# Reading a Minibinder Interface, Mutation by Mutation: A Staphylococcus TIGR01741 Family Protein

Target, a TIGR01741 family protein from Staphylococcus (possibly one domain of it): MTFEEKLSQMYNKIASEISGMIPVEWEQVFTIAYVTDQAGEVIFNYTKPGSDELNYYSDIPKDCNVSKDIFKNSWYKVYRMFEELRETFKEEELEPWTSCEFDFTRDGKLNVSFDYIDWVNSEFG
Starting binder, a minibinder of 66 residues: MEEIEERYVVIVAPDEEELIRALSALYGIEPEQVREIDKEGDEVEYLVEKDGEKTVWAVYIKKEAQ

This is the structural model for those sequences.
Amino acid sequence: MTFEEKLSQMYNKIASEISGMIPVEWEQVFTIAYVTDQAGEVIFNYTKPGSDELNYYSDIPKDCNVSKDIFKNSWYKVYRMFEELRETFKEEELEPWTSCEFDFTRDGKLNVSFDYIDWVNSEFG
Amino acid sequence: MEEIEERYVVIVAPDEEELIRALSALYGIEPEQVREIDKEGDEVEYLVEKDGEKTVWAVYIKKEAQ
Repeated sequence: MTFEEKLSQMYNKIASEISGMIPVEWEQVFTIAYVTDQAGEVIFNYTKPGSDELNYYSDIPKDCNVSKDIFKNSWYKVYRMFEELRETFKEEELEPWTSCEFDFTRDGKLNVSFDYIDWVNSEFG
Repeated sequence: MEEIEERYVVIVAPDEEELIRALSALYGIEPEQVREIDKEGDEVEYLVEKDGEKTVWAVYIKKEAQ
């Protein structure tokens, strides 16, 4: 299996898991994952069909009547998938990214891009 | 109308010191402001769970617009 084929499989698993966290009709999902050796966060927003309004991922428990325990466990599973994606880069001796933009649509379009800014040890602002 | 956005975030960090550091880095606020926001927010909720060596935190934070 080539590196590109492995990435494609991992991308499909990530998109599937994120979409599974959204228990309502959606059209677009915009995701950013921040991952380092010490800490990380995954943020995603989604739109509903026919609307440009962004719905924030962590509002899902309140908005969609999902228990916080179920939400947290699903979120952590997604986070671990991005962590594994970053580990795959390290295993290929590629520079490990620090953030990943992961955007996809209901009809299967996917855009993935990586950034290498050291957000933990740099000045944000 | 300087709206304070309240955000519920889930984040991985090994301990509270690193949690505060990561929150500060990601949201562009000083560590002392993170602690003040947490301290002033009666609705701050820490949901802490370990999965092996990983600690998952669920935190409410408030961020003032500049």

The site on the target combines helices and strands. The helices supply Y57, S58, K68, F71, K72, W75, Y76 and Y79, a surface of aromatic rings dotted with lysines. Beside them lies a strand segment around A39, G40 and E41, with Y34 near it, and a loop carrying W119 and V120.

The starting binder lays its first strand across this surface. The backbones of binder V12 and target G40 hydrogen-bond, V10 packs on W75, and Y8 sits by S58 and F71. From the binder's first helix, L26 packs against Y34, E41 and W119, while Y27 hydrogen-bonds to E41. Binder E45 forms a salt bridge with K68.

Structures and binding changes alike are a computational model's predictions; nobody has observed them in an experiment. Each mutant below is compared with the baseline, the best design so far.

## 1. Y8E

State how the Y8E substitution is predicted to alter the interaction between the binder and the target. In the baseline, Y8 on strand 1 makes a backbone hydrogen bond to S58 and packs its ring on S58 and F71.

The interaction is predicted to stay essentially unaltered, so the baseline keeps Y8. E8 loses the ring packing, but its backbone now bonds to both Y56 and S58, and the pose shifts. Probably the backbone bonding, which doesn't depend on the side chain, makes up for the lost ring.

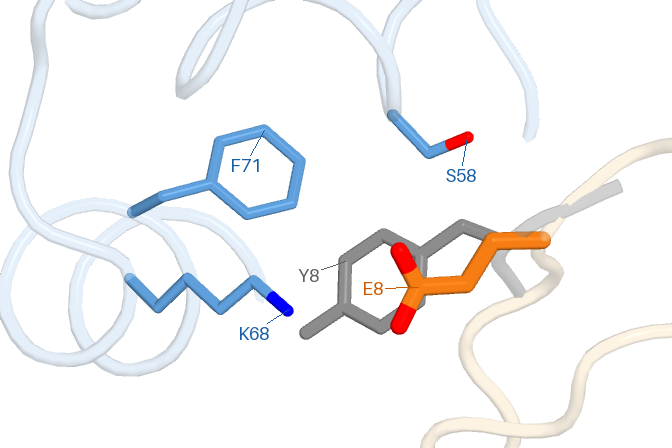
Close-up of Y8E near target residues S58, K68 and F71, with the old side chain gray, the new one orange and the target's residues blue. Each close-up shows one of several predicted models, with close polar atoms joined by dashes; the text follows the consensus of the predictions, so the two can differ.

## 2. A25F

Should I expect A25F to boost predicted binding? A25 sits on helix 1, where its small side chain packs on the target's W119.

No, expect no real change; the prediction is level with the baseline, which stays as it was. F25 keeps W119 and reaches S122 and F124 as well. A larger aromatic side chain naturally covers more surface, but the contacts don't explain why this extra coverage brings no predicted gain.

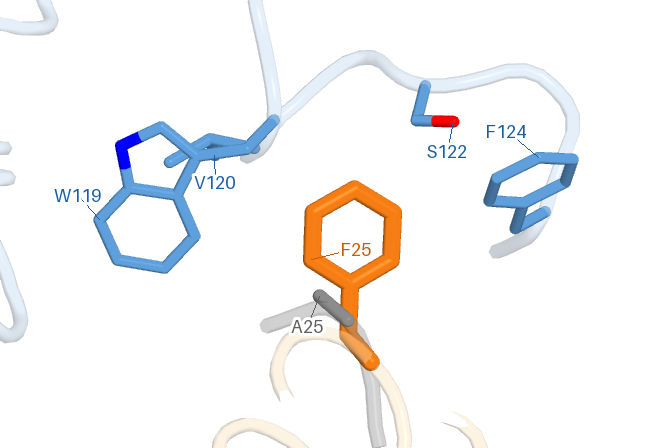
Close-up of A25F near target residues W119, V120, S122 and F124.

## 3. E49G

Predict the direction in which E49G shifts affinity for the target. E49 is on strand 3 and has no steady contact with the target.

Neither direction; the predicted affinity is about the same, and E49 stays in the baseline. G49 makes no steady contact either. The pose shifts, and the backbone of Y8 gains a hydrogen bond to Y57. The likely reason for the flat result is that this side chain had no direct contact to lose.

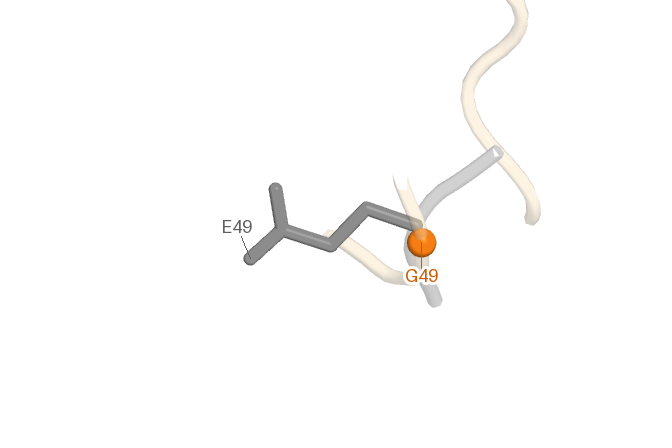
Close-up of E49G, with the old binder laid onto the new pose and no target residue close enough to be drawn.

## 4. P14V

If the binder carried P14V, would it be expected to hold the target more firmly? P14 lies in the loop after strand 1, and in the baseline it only grazes the target's Q38.

Yes, more firmly, by prediction, and P14V joins the baseline. V14 pairs backbone to backbone with Q38 and packs on it too. Nearby, V12 now packs on G40, E18 on Q38 and R21 on V120. Proline's ring restricts backbone hydrogen bonding, so valine probably helps by freeing the backbone to pair with the target here.

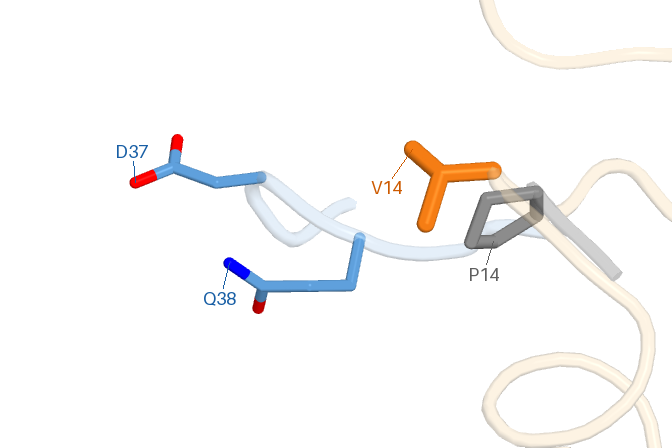
Close-up of P14V near target residues D37 and Q38.

## 5. V10A/Y27F

I'm deciding whether to order the V10A/Y27F variant. Is its predicted binding better or worse than the baseline's? V10, on strand 1, makes a backbone hydrogen bond to Y57 and packs on W75. Y27, on helix 1, hydrogen-bonds to E41 and packs on it.

Neither; the model puts it about level, and the baseline is kept. A10 still packs on W75 but loses the bond to Y57. F27 has no hydroxyl, so the bond to E41 goes, and it packs on I43 instead. The pose shifts, bringing new salt bridges from binder E6 to K68 and from E43 to K72. These opposite-charge pairs may offset the losses, though the mutant can't separate its two mutations.

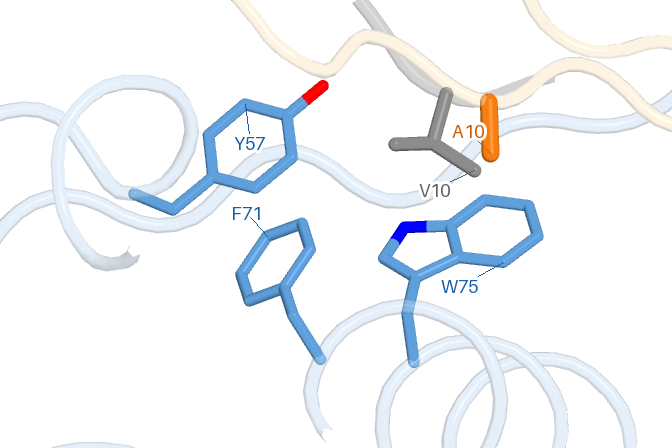
Close-up of V10A, from the V10A/Y27F mutant, near target residues Y57, F71 and W75.

## 6. V10I

What is the expected affinity change for the V10I variant? The mutation is again at position 10, where V10 bonds through its backbone to Y57 and packs on W75.

None to speak of is predicted, so valine stays in the baseline. I10 keeps both interactions and adds packing on F71, while A58 elsewhere on the binder stops packing on K72. Isoleucine's extra carbon plausibly accounts for the new contact, and the loss at A58 may cancel its value.

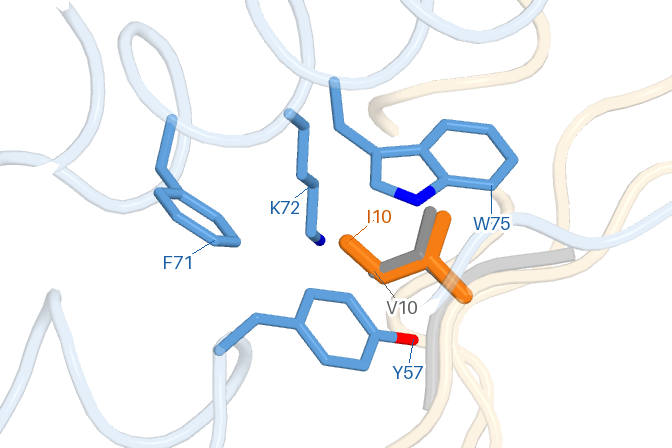
Close-up of V10I near target residues Y57, F71, K72 and W75.

## 7. I11V

State how the I11V substitution is predicted to alter the interaction between the binder and the target. I11 is on strand 1 and packs on the target's E41.

The model leaves the interaction unaltered, and the baseline retains I11. V11 packs on E41 just as the isoleucine did. The two side chains are both greasy and differ by a single carbon, which is probably too little to matter at this spot.

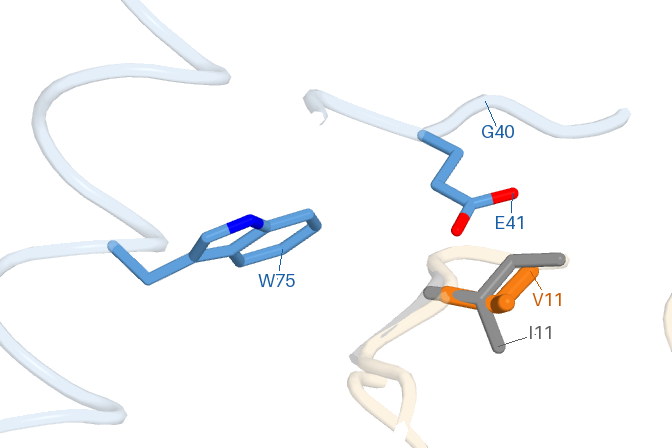
Close-up of I11V near target residues G40, E41 and W75.

## 8. V12A/Y60F

Should I expect V12A/Y60F to boost predicted binding? V12, on strand 1, pairs backbone to backbone with G40 and packs on G40, W75, Y76 and Y79. Y60, on strand 4, hydrogen-bonds to K68.

Yes, a boost is predicted, and both mutations enter the baseline. A12 keeps the backbone pairing but packs on W75 and Y79 alone, and F60 has no steady contact with the target. The pose shifts: E43 takes over from E45 as the salt-bridge partner of K72, and K54 lets go of T36 and D37. The listed contacts thin out overall, so they don't explain the gain, and neither mutation can claim it.

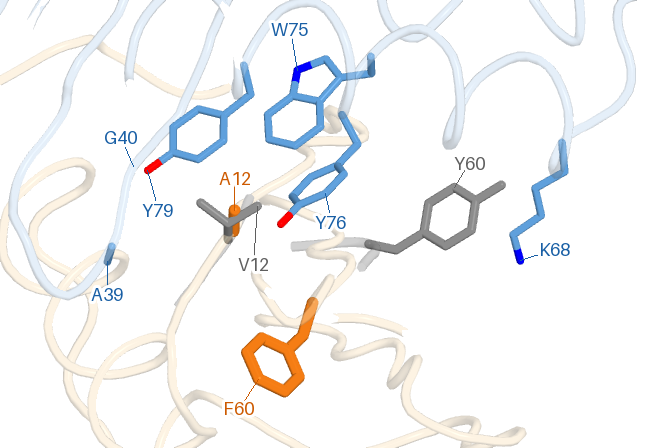
Close-up of V12A/Y60F near target residues A39, G40, K68, W75, Y76 and Y79.

## 9. E18I/I20F

Predict the direction in which E18I/I20F shifts affinity for the target. Both positions are on helix 1. E18 packs on Q38, and I20 has no steady contact with the target.

Downward; affinity is predicted to drop, and the baseline stands. I18 still packs on Q38 and F20 still touches nothing steadily. The changes appear on strand 1 instead, where Y8 leaves S58 for K68, F71 and K72, and R7 no longer packs on Y56. The contacts don't say which mutation is responsible.

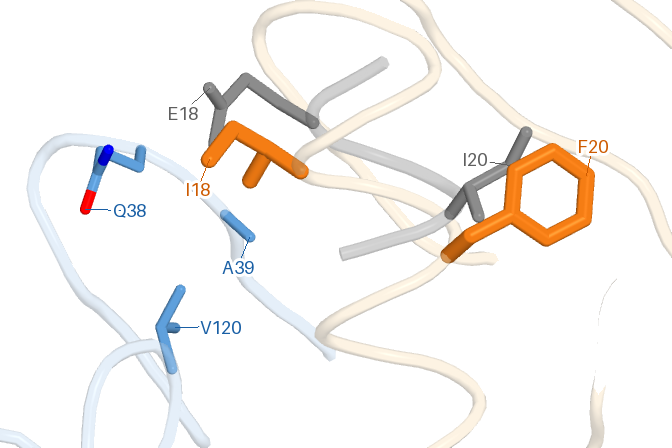
Close-up of E18I/I20F near target residues Q38, A39 and V120.

## 10. L26H

If the binder carried L26H, would it be expected to hold the target more firmly? L26, on helix 1, packs on Y34, E41 and W119.

No, less firmly, according to the model, and leucine remains in the baseline. H26 hydrogen-bonds to E41 and touches F124, but it gives up Y34 and W119. The pose shifts, and Y27 loses its own contacts with E41. Histidine is more polar than leucine, so it is probably a poorer partner for the aromatic rings.

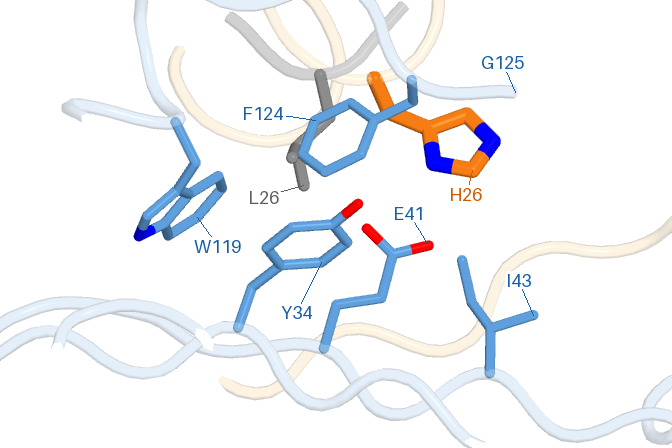
Close-up of L26H near target residues Y34, E41, I43, W119, F124 and G125.

## 11. Y8W

I'm deciding whether to order the Y8W variant. Is its predicted binding better or worse than the baseline's? In the current baseline, Y8 makes a backbone hydrogen bond to S58 and packs on the same residue.

Neither; the two are predicted to be about equal, and Y8 stays. W8 keeps the backbone bond but no longer packs on S58. As with Y8E, the backbone bonding survives the change of side chain, which may be why the prediction hardly moves.

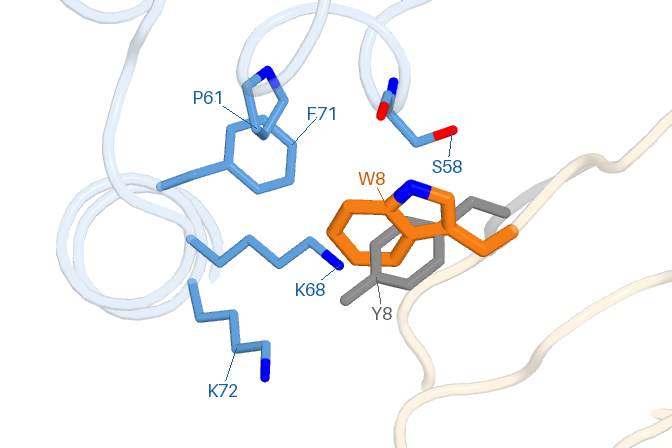
Close-up of Y8W near target residues S58, P61, K68, F71 and K72.

## 12. L26I

What is the expected affinity change for the L26I variant? The baseline's L26 packs on Y34, E41 and W119.

A decrease is predicted, so leucine stays again. I26 holds on to Y34 and W119 but not E41. Away from the mutation, R7 stops packing on Y56 and A25 on V120. Isoleucine is as greasy as leucine and has the same number of atoms, so the likely culprit is shape: its branch sits closer to the backbone.

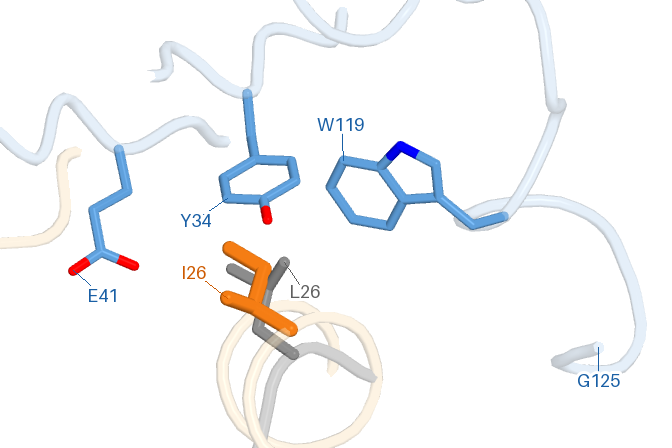
Close-up of L26I near target residues Y34, E41, W119 and G125.

## 13. I11E

State how the I11E substitution is predicted to alter the interaction between the binder and the target. I11 packs on the target's E41.

The interaction is predicted to be diminished, and the baseline keeps isoleucine. E11 sits close to E41, the pose shifts, and A13 loses its packing on A39. Two negative charges side by side repel each other, which is the probable cause. I11V, which adds no charge, had no such predicted effect.

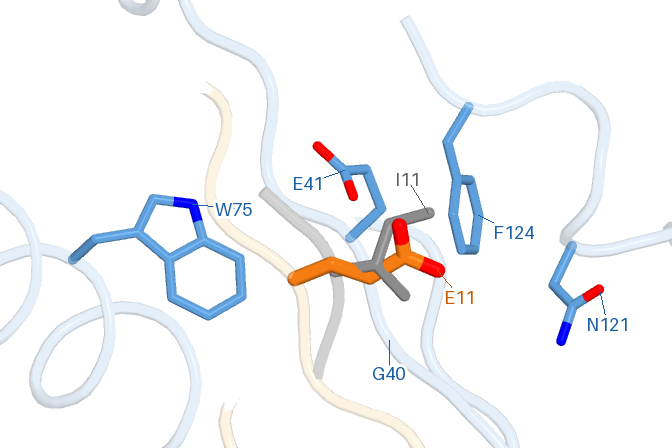
Close-up of I11E near target residues G40, E41, W75, N121 and F124.

## 14. Y8F/A25R

Should I expect Y8F/A25R to boost predicted binding? Y8 bonds through its backbone to S58 and packs on it. A25 packs on W119 and V120.

No, expect a decline, by prediction; the baseline is unchanged. F8 keeps the backbone bond and packs on P61, F71 and K72, while R25 still packs on W119 and V120. Against that, R7 loses Y56, and V10 loses its backbone bond to Y57. Those losses may outweigh the gains, but the pair doesn't reveal which mutation brings them about.

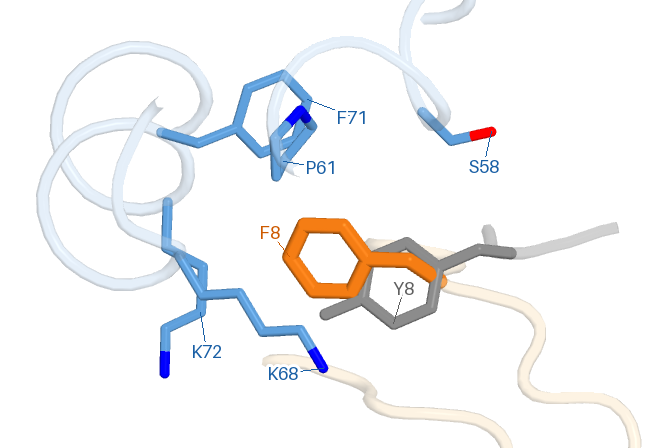
Close-up of Y8F, from the Y8F/A25R mutant, near target residues S58, P61, K68, F71 and K72.

## 15. E18I/I61R

Predict the direction in which E18I/I61R shifts affinity for the target. E18 packs on Q38 from helix 1, and I61 packs on W75 and Y76 from strand 4.

Downward; the model expects weaker binding, and neither mutation is kept. I18 still packs on Q38, whereas R61 makes only slight contact with Y76. Y8 pairs backbone to backbone with S58 and packs on K68 and F71, but R7 loses Y56. With two mutations together and contacts both won and lost, the cause stays open.

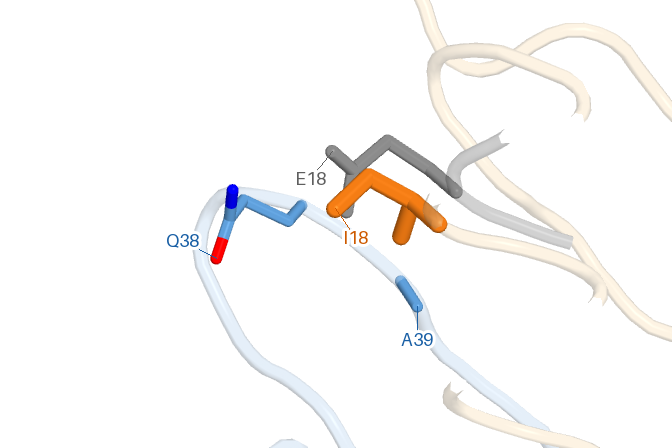
Close-up of E18I, from the E18I/I61R mutant, near target residues Q38 and A39.

## 16. V9A/I61R

If the binder carried V9A/I61R, would it be expected to hold the target more firmly? V9, on strand 1, lies at the fringe of E41, Y56 and Y57. I61 packs on W75 and Y76.

Yes, more firmly, the model predicts, and both mutations join the baseline. A9 remains a fringe residue, and R61 again has little more than a brush with Y76. Along the start of the binder, E5 now packs on K62, R7 packs on D59, and Y8 pairs backbone to backbone with S58. Opposite charges meeting at K62 and D59 may contribute. Credit can't be divided between the mutations.

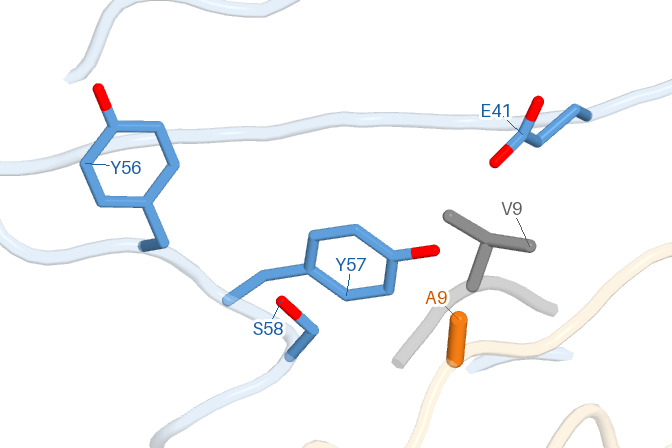
Close-up of V9A, from the V9A/I61R mutant, near target residues E41, Y56, Y57 and S58.

## 17. E16K

I'm deciding whether to order the E16K variant. Is its predicted binding better or worse than the baseline's? E16, on helix 1, has no steady contact with the target.

Better, by prediction, and K16 enters the baseline. The lysine makes no steady contact either, so the contacts don't account for the gain. Charge at a distance might: the target carries more acidic than basic residues, and this mutation replaces a negative charge with a positive one.

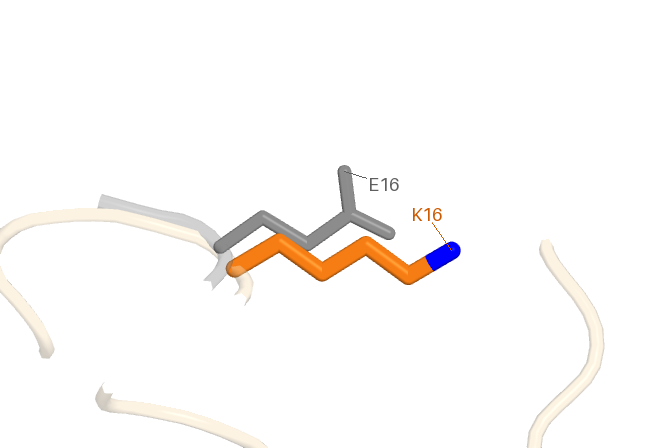
Close-up of E16K, with no target residue close enough to be drawn.

## 18. A12V

What is the expected affinity change for the A12V variant? A12 pairs backbone to backbone with G40 and packs on Y79. The mutation restores the starting design's valine.

None to speak of is predicted, so alanine stays. V12 packs on W75 and Y76 as well as Y79, but A25 on helix 1 loses W119. The gain in one place may be paid for in the other. It also suggests that side-chain size at position 12 matters little, at least in this baseline.

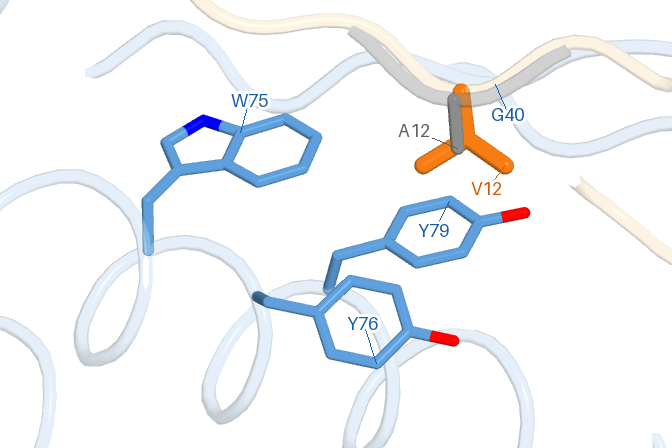
Close-up of A12V near target residues G40, W75, Y76 and Y79.

## 19. E18I

State how the E18I substitution is predicted to alter the interaction between the binder and the target. Here the mutation stands alone, and E18 packs on Q38.

The interaction is predicted to be enhanced, and I18 joins the baseline. I18 packs on Q38 as before, R21 gains a hydrogen bond to N121, and A25 loses W119 and V120. Removing a negative charge near an acidic target may help. Both earlier pairs containing E18I fell in the predictions, however, so the benefit may depend on its partners or on the present baseline.

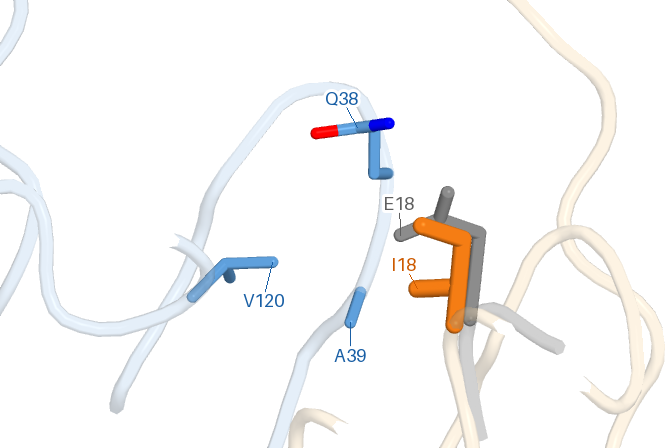
Close-up of E18I near target residues Q38, A39 and V120.

## The final design

The last baseline is the overall best, and it carries V9A, V12A, P14V, E16K, E18I, Y60F and I61R: MEEIEERYAVIAAVDKEILIRALSALYGIEPEQVREIDKEGDEVEYLVEKDGEKTVWAVFRKKEAQ

It is predicted to bind far better than the starting design, and the model is confident of its interface. R7 forms a salt bridge with D59, and E43 forms one with K72. V10 packs on F71, K72 and W75, and F60 packs on K72, W75 and Y76. K62, in the loop after strand 4, forms a salt bridge with E83 and hydrogen-bonds to Y79 and to the backbone of T36.

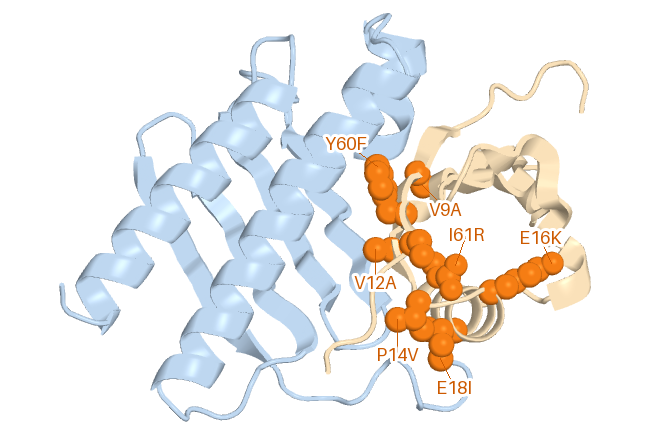
The whole final complex, with the target pale blue, the binder pale orange and the side chains that differ from the start shown as orange spheres.

## What this target wants from a binder

The predictions favor a first strand that bonds through its backbone. Positions 8, 10, 12 and 14 meet S58, Y57, G40 and Q38 this way, and P14V, tested alone, supports a residue other than proline at 14. Side chains on this strand have some freedom in the model: position 8 tolerates glutamate or tryptophan, position 10 accepts valine or isoleucine, and position 12 accepts alanine or valine.

Position 26 is the strictest one tested. It favors leucine against Y34, E41 and W119, and both histidine and isoleucine are predicted to weaken binding. Position 11 favors a greasy side chain, isoleucine or valine, and the predictions advise against an acid there because it faces E41. Y27 can hydrogen-bond to E41, but its loss alongside V10A costs nothing overall in the prediction, so its importance is unsettled.

Charge deserves attention across the whole surface. Acidic side chains suit the lysines K62 and K72, while basic ones suit D59 and E83. E16K suggests that trimming the binder's negative charge can help even without contact. E18I alone points the same way, though its earlier pairings advise caution.

Some questions stay open. V12A/Y60F and V9A/I61R are favored as pairs, and I61R also appears in a pair that falls. Extra contact is no guarantee either: A25F touches more of the target and gains nothing in the prediction.